Side-chain preferences of a minibinder against an Acorus Bet v I family protein

The target is a Bet v I/Major latex protein domain-containing protein from Acorus, and the sequence shown may be just one domain of it.

Target sequence: MVAGVHTEEFTSTVSVEKLWKAGVDDAHNLLPTLLPHVITGVEVIEGSGGPGTLKKFTFTDVVEYKSLTDRVDIYDPANHLFKHSVVEGGLLGTKLKSLVFEIKVEAAGEGGCLVKVKAEYDSIDDSFPTAEEAAKITGNVVGMIKAVEGYLLAN

The site consists mainly of the target's C-terminal helix, from Lys136 to Ala154, and the neighbouring loops around His37 and Val62, with Glu8 and Thr13 also taking part. The binder is a 66-residue minibinder with three helices.

Starting binder: MEELRKLVEELRERARKSGSRDAKVIFLSAAYLTLKLLSKKDDSEEVRRMLEEVAEAIRELEEESQ

This is the structural model for those sequences.
């Protein structure tokens, strides 16, 4: 049973395929370049993008934790569905027992897309997170996707 | 470009509303990136001013992390 879920969605004029390729397939290469104030690197520890792939994110001192390791759970390019779990670092072990993100990209409007971000989590302390704190959990992922969106809108 | 301007406005608003320093820096960094890209097509004083404002906001948050 998942202790909590937070979802957020937004639309973009960027096509589904462009957003998927840059935001999911190429994200580990792009993000350190796009967000150098936040991300110092993303290292693929194991795998090549499918289920079981491990990626380690390292962060600048701005972020309260130094790193996290992310595991791909679902990679479904046909349906533009990407699901991944934090397995080490980040808020895991200090605030959360588990944290799973899901990104779904759907066609919307004329040539654009709808991006859906979901965080599923189980907390160590029943008082965490509040509704406000739950929104913060998805906010980092949304911000990263929006940096990719800015990159794509510019070319 | 209207799309880039709208994205910058959204990112700055998201940063203002966020209670998370991490998220604020991410949103402002995305705004800075978008403004840098916009500045290649729009050499206005307004764009230059927004770049300076966002850069300063990021620096302030970086100083708070100490």
């Amino acid at each position: 049973m998942v202790a909590g879920v937070h979802t957020e969605e937004f639309t973009s004029t960027v096509s589904v395929e462009k957003l998927w390729k840059a935001g999911v397939d190429d994200a580990h290469n792009l993000l350190p370049t796009l967000l150098p104030h936040v991300i110092t690197g993303v290292e693929v520890i194991e795998g090549s993008g499918g289920p079981g792939t491990l990626k380690k994110f390292t962060f600048t001192d701005v972020v309260e934790y130094k790193s996290l390791t992310d595991r791909v759970d679902i990679y479904d390019p046909a349906n533009h569905l990407f699901k991944h779990s934090v397995v080490e670092g980040g808020l895991l072990g200090t605030k959360l027992k588990s944290l799973v993100f899901e990104i779904k990209v759907e066609a919307a409007g004329e040539g654009g897309c709808l991006v859906k971000v979901k965080a599923e989590y189980d907390s160590i302390d029943d008082s965490f997170p509040t509704a406000e704190e739950a929104a913060k959990i998805t906010g980092n992922v949304v911000g990263m996707i929006k940096a990719v969106e800015g990159y794509l809108l510019a070319n | 470009m209207e799309e880039l301007r709208k994205l910058v406005e959204e990112l700055r608003e998201r940063a203002r509303k966020s209670g998370s320093r991490d998220a604020k820096v991410i949103f402002l960094s995305a705004a800075y990136l978008t403004l840098k890209l916009l500045s290649k097509k729009d050499d206005s004083e307004e764009v230059r001013r927004m770049l300076e404002e966002v850069a300063e906001a990021i620096r302030e948050l970086e100083e708070e992390s100490q």

All structures and binding effects here come from computation rather than experiment. Each candidate carries a single mutation and is compared with the template, meaning the best design up to that point.

1. Where Ser20Gly is made, the binder's predicted affinity is essentially preserved. Ser20 sits in the loop between the binder's first two helices and rests against target Lys136, which glycine only grazes. That contact seems to count for little here, and the starting design remains the template.

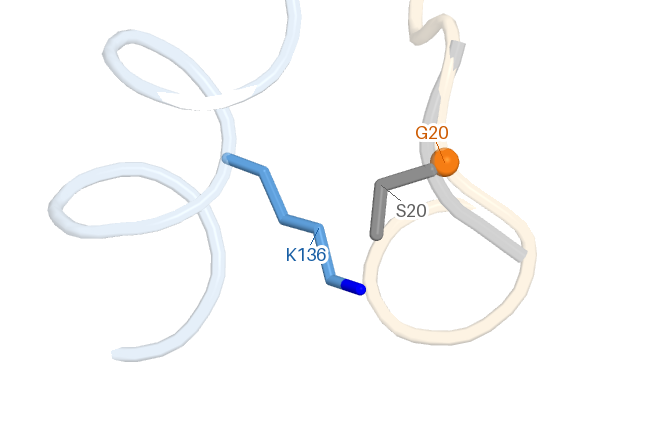
Ser20Gly beside target Lys136, with the old side chain in gray, the new one in orange and target residues in blue. Only one of the repeated predictions is pictured each time, with dashes for its possible hydrogen bonds; the description keeps to bonds found in a majority of the models.

2. The verdict on Ile26Ser is greatly reduced predicted binding. Ile26, on binder helix 2, lies against target Val38, Asn140 and Gly143, bridging a loop and the helix. The serine variant cannot be placed reliably on the target, so its contacts are unknown. A small polar group probably leaves this largely nonpolar space unfilled.

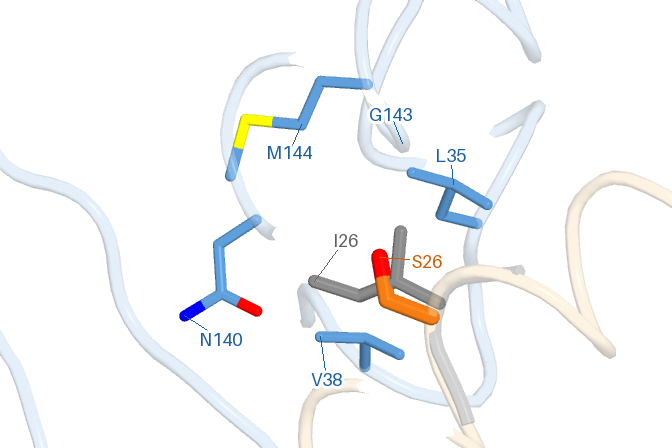
Ile26Ser among target Leu35, Val38, Asn140, Gly143 and Met144.

3. The Arg14Phe variant is expected to bind the target less tightly than the template does. Arg14, on binder helix 1, forms a salt bridge with target Glu8 and leans on target Lys146. Phenylalanine keeps the lysine contact but has no charge to offer the glutamate, which likely accounts for the drop.

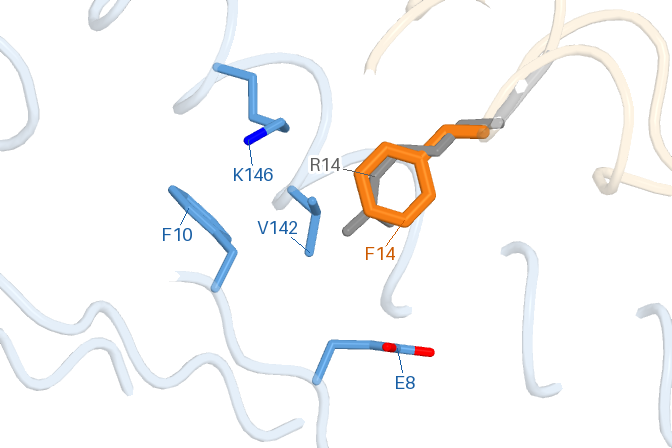
Arg14Phe with target Glu8, Phe10, Val142 and Lys146.

4. In mutant Ser65Asn, computed target binding is preserved. Ser65, near the end of binder helix 3, only brushes target Asp61 and Val62, whereas asparagine hydrogen bonds to the Asp61 backbone. A bond at the rim may do little more than replace one with water. The template keeps serine.

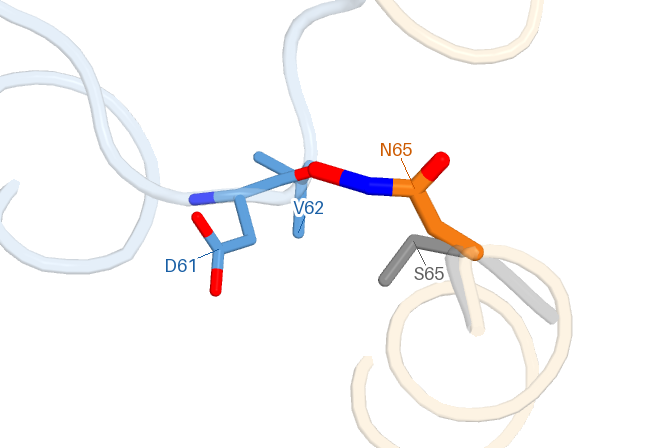
Ser65Asn next to target Asp61 and Val62.

5. Where Ile26Glu is made, modelled affinity falls. Glutamate retains isoleucine's contacts with target Val38, Asn140 and Gly143 and also reaches Leu35. Among other shifts, binder Val25 gains target His37 while binder Phe27 loses target Val142. Glutamate plausibly fills the space better than serine, hence the milder loss, but pays for burying a charge. Ile26 stays.

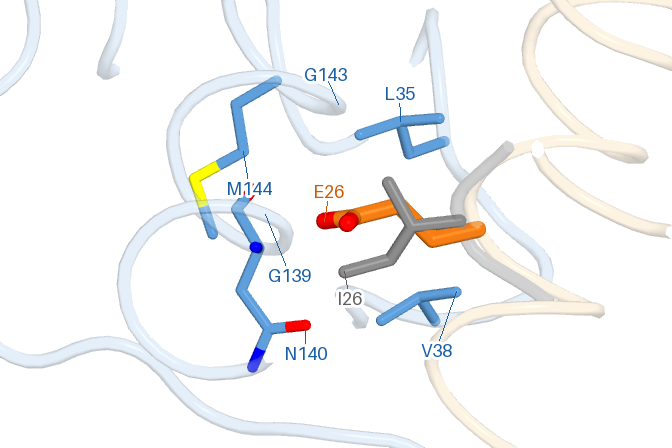
Ile26Glu surrounded by target Leu35, Val38, Asn140, Gly143 and Met144.

6. The predicted verdict on Ile58Val is roughly unchanged binding. Both side chains reach from binder helix 3 to target His37, so isoleucine's extra methyl group appears dispensable. The mutation is not carried forward.

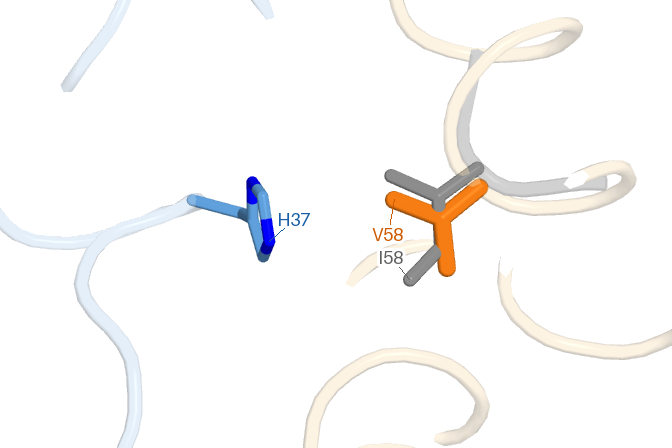
Ile58Val beside target His37.

7. The complex with the Asp22Asn variant is predicted to be tighter than the template's. Asp22, early in binder helix 2, touches target Val63 but holds a negative charge close to target Glu64. Asparagine contacts Val63, Glu64 and Tyr65, hydrogen bonding to the Glu64 backbone and to Tyr65. The likely benefit is that an amide of similar size removes the repulsion and supplies a hydrogen bond donor. Elsewhere, the backbone of binder Ala23 bonds to target Asn140, and target His37 gains a contact with binder Tyr32 while losing its hydrogen bond to binder Glu62. This candidate becomes the template.

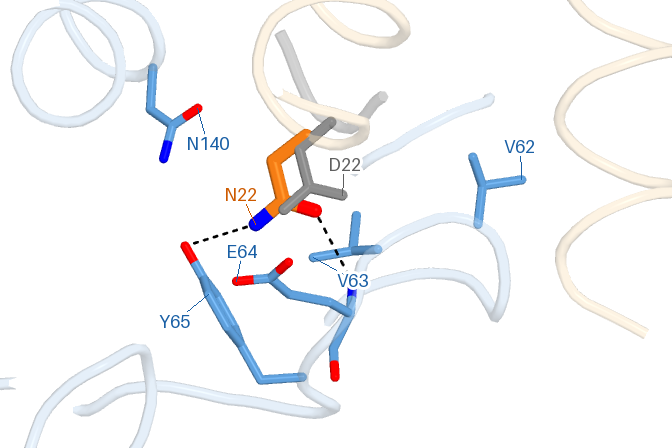
Asp22Asn with target Val62, Val63, Glu64, Tyr65 and Asn140.

8. In mutant Glu10Ala, predicted target binding is sharply diminished. Glu10, on binder helix 1, lies along target Lys146 and forms a salt bridge with it, while alanine makes no lasting contact with the target. The hydrogen bonds from binder Asn22 to target Tyr65 and from binder Ala23 to target Asn140 also disappear. The missing charge pair is the most direct explanation, and Glu10 is retained.

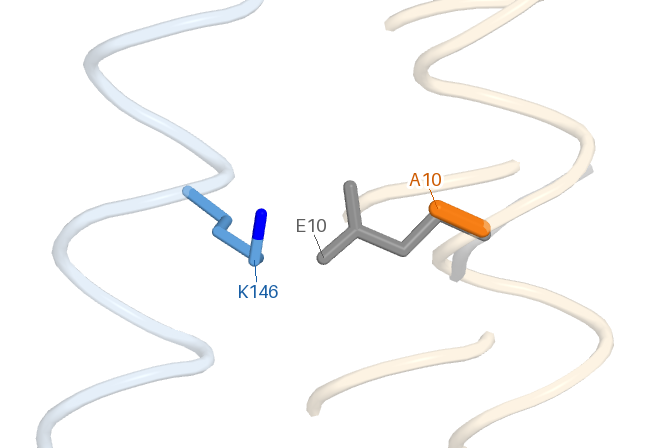
Glu10Ala opposite target Lys146.

9. Where Leu7Glu is made, the binder's computed affinity drops steeply. Leu7, on helix 1, rests against target Glu149. Glutamate gains a salt bridge with target Lys146 but brings its charge close to Glu149. Despite new contacts at target His37, binder Glu3, Leu4 and Glu10 lose their packing against target Leu153, Ala154 and Lys146, respectively. Repulsion may be unseating helix 1, and the template keeps leucine.

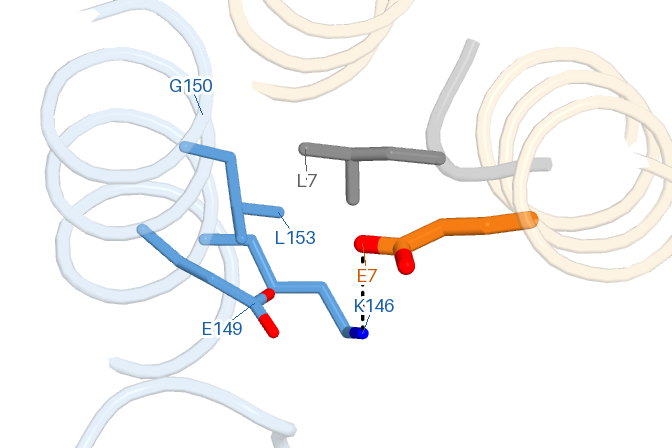
Leu7Glu near target Lys146, Glu149, Gly150 and Leu153.

10. The verdict on Ile58Phe is much weaker predicted binding. Phenylalanine still meets target His37, and the only contact lost is between binder Asn22 and target Val63, which hardly explains so large an effect. Since valine is tolerated on the earlier template, the ring may simply be too bulky. Ile58 stays.

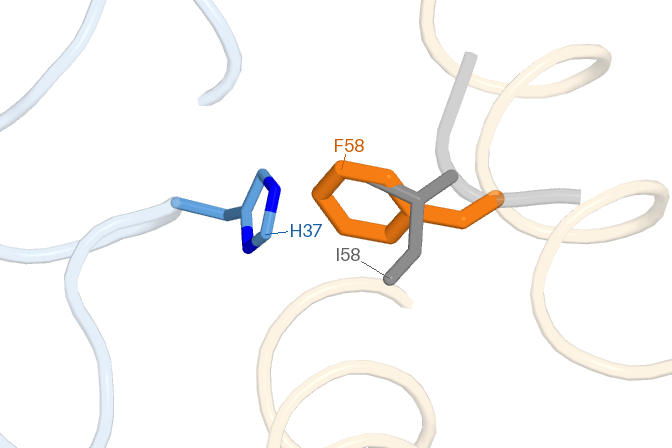
Ile58Phe beside target His37.

11. The Ala30Glu variant is modelled as binding far less tightly than the template. Ala30, in the middle of binder helix 2, sits against target Ala147. With glutamate, no trustworthy bound arrangement emerges. Facing alanines suggest closely spaced helices, with little room for a long side chain or for water around its charge.

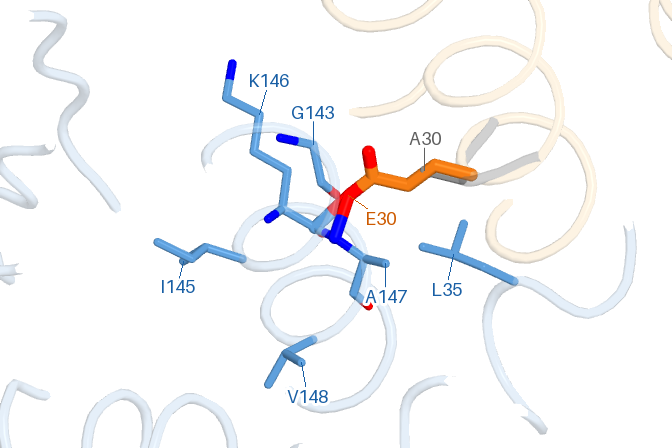
Ala30Glu with target Leu35, Gly143, Lys146 and Ala147.

12. In mutant Ala23His, predicted target binding is enhanced. Ala23, on binder helix 2, offers a backbone hydrogen bond to target Asn140. Histidine instead lies against target Lys136 and Gly139. Glycine leaves an open patch on a helix, and covering it with a flat ring probably outweighs the lost bond. His23 joins Asn22 in the template.

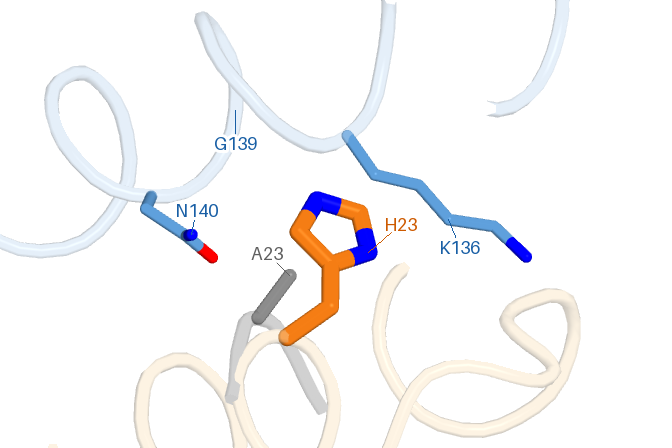
Ala23His alongside target Lys136, Gly139 and Asn140.

13. Where Glu62Ile is made, expected affinity falls a long way. Binder Glu62, on helix 3, contacts target Val62, and isoleucine keeps that contact and adds target His37. However, binder Arg21 stops packing against target Val62, binder Asn22 loses its bond to the target Glu64 backbone, and binder Glu10 no longer lies along target Lys146. The branched nonpolar side chain seems to gain a local contact at the expense of the wider fit, and it is not kept.

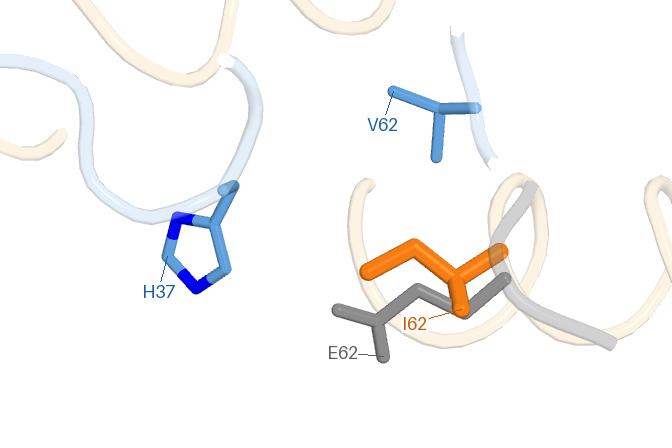
Glu62Ile with target His37 and Val62.

14. The verdict on Ser20Gly, now on the template carrying Asn22 and His23, is improved predicted binding. As before, serine's contact with target Lys136 fades to a graze, so the contacts don't explain the gain. Glycine's backbone freedom may help the loop accommodate the nearby mutations, though no candidate shows which of them matters. Gly20 enters the template.

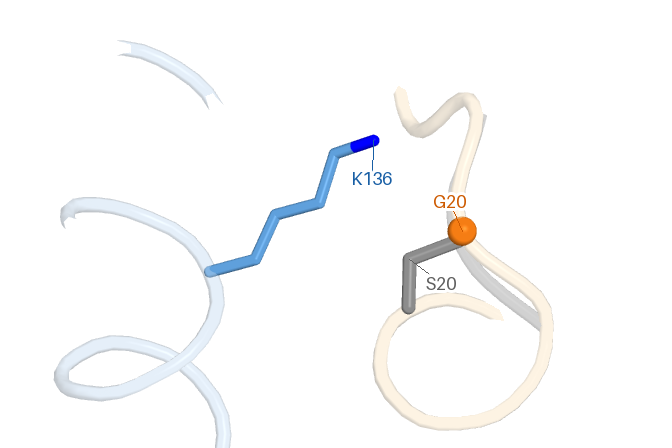
Ser20Gly next to target Lys136.

15. The Phe27Leu variant is predicted to bind about as tightly as the template. Phe27, on binder helix 2, covers target Gly139, Val142 and Gly143, whereas leucine scarcely reaches Gly143. Binder Glu10 and Glu62 also lose some packing, but binder Leu7 meets target Lys146 and the backbone of binder His23 bonds to target Asn140. These shifts may cancel out, and the template keeps phenylalanine.

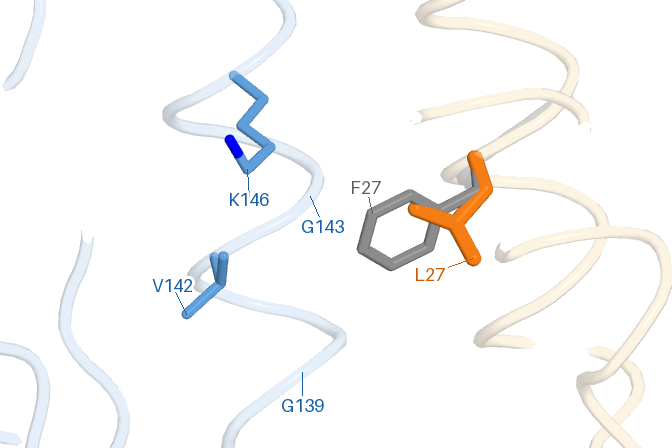
Phe27Leu facing target Gly139, Val142, Gly143 and Lys146.

16. In mutant Ser65Ala, modelled target binding is preserved. Both residues make only glancing contact with target Asp61 and Val62. Together with the asparagine result, this suggests that binder position 65 contributes little, and serine stays.

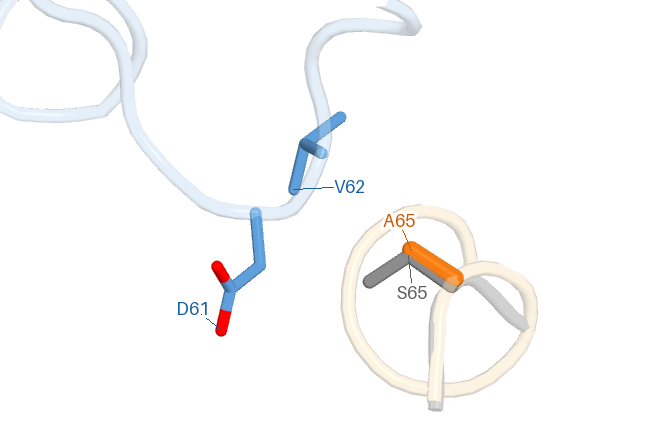
Ser65Ala near target Asp61 and Val62.

The best design overall is candidate 14, which carries Ser20Gly, Asp22Asn and Ala23His. It is predicted to bind far better than the starting design, and its interface is modelled with confidence.

Final binder: MEELRKLVEELRERARKSGGRNHKVIFLSAAYLTLKLLSKKDDSEEVRRMLEEVAEAIRELEEESQ

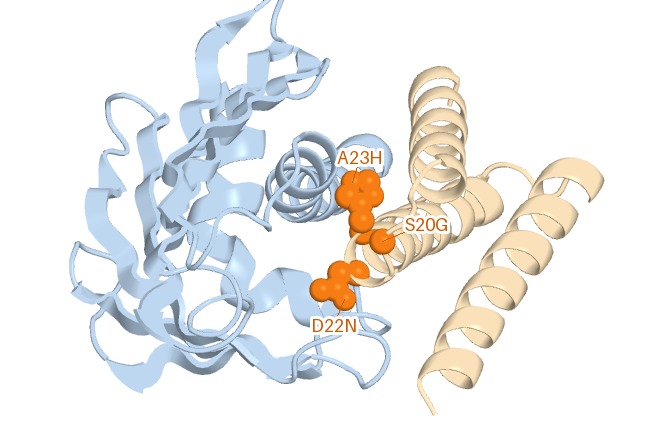
The whole final complex, with the target in pale blue, the binder in pale orange and the side chains that differ from the start as orange spheres.

So what does this target want? The predictions favor a snug, nonpolar centre on binder helix 2, with isoleucine at position 26 against target Val38 and Gly143, and a small alanine at 30 opposite target Ala147. On binder helix 1 they favor complementary charges, with Glu10 paired to target Lys146 and Arg14 to target Glu8. Near the start of helix 2, they prefer a neutral amide at 22 beside target Glu64, histidine at 23 over target Gly139 and, with those in place, glycine at 20.

The binder changes to avoid, going by the same predictions, are a small polar or acidic residue at 26, an acid at 7, 22 or 30, loss of the charge at 10 or 14, a bulky ring at 58, and isoleucine in place of Glu62. There is more latitude for leucine at 27, valine at 58, and asparagine or alanine at 65, each of which leaves expected binding about where it is.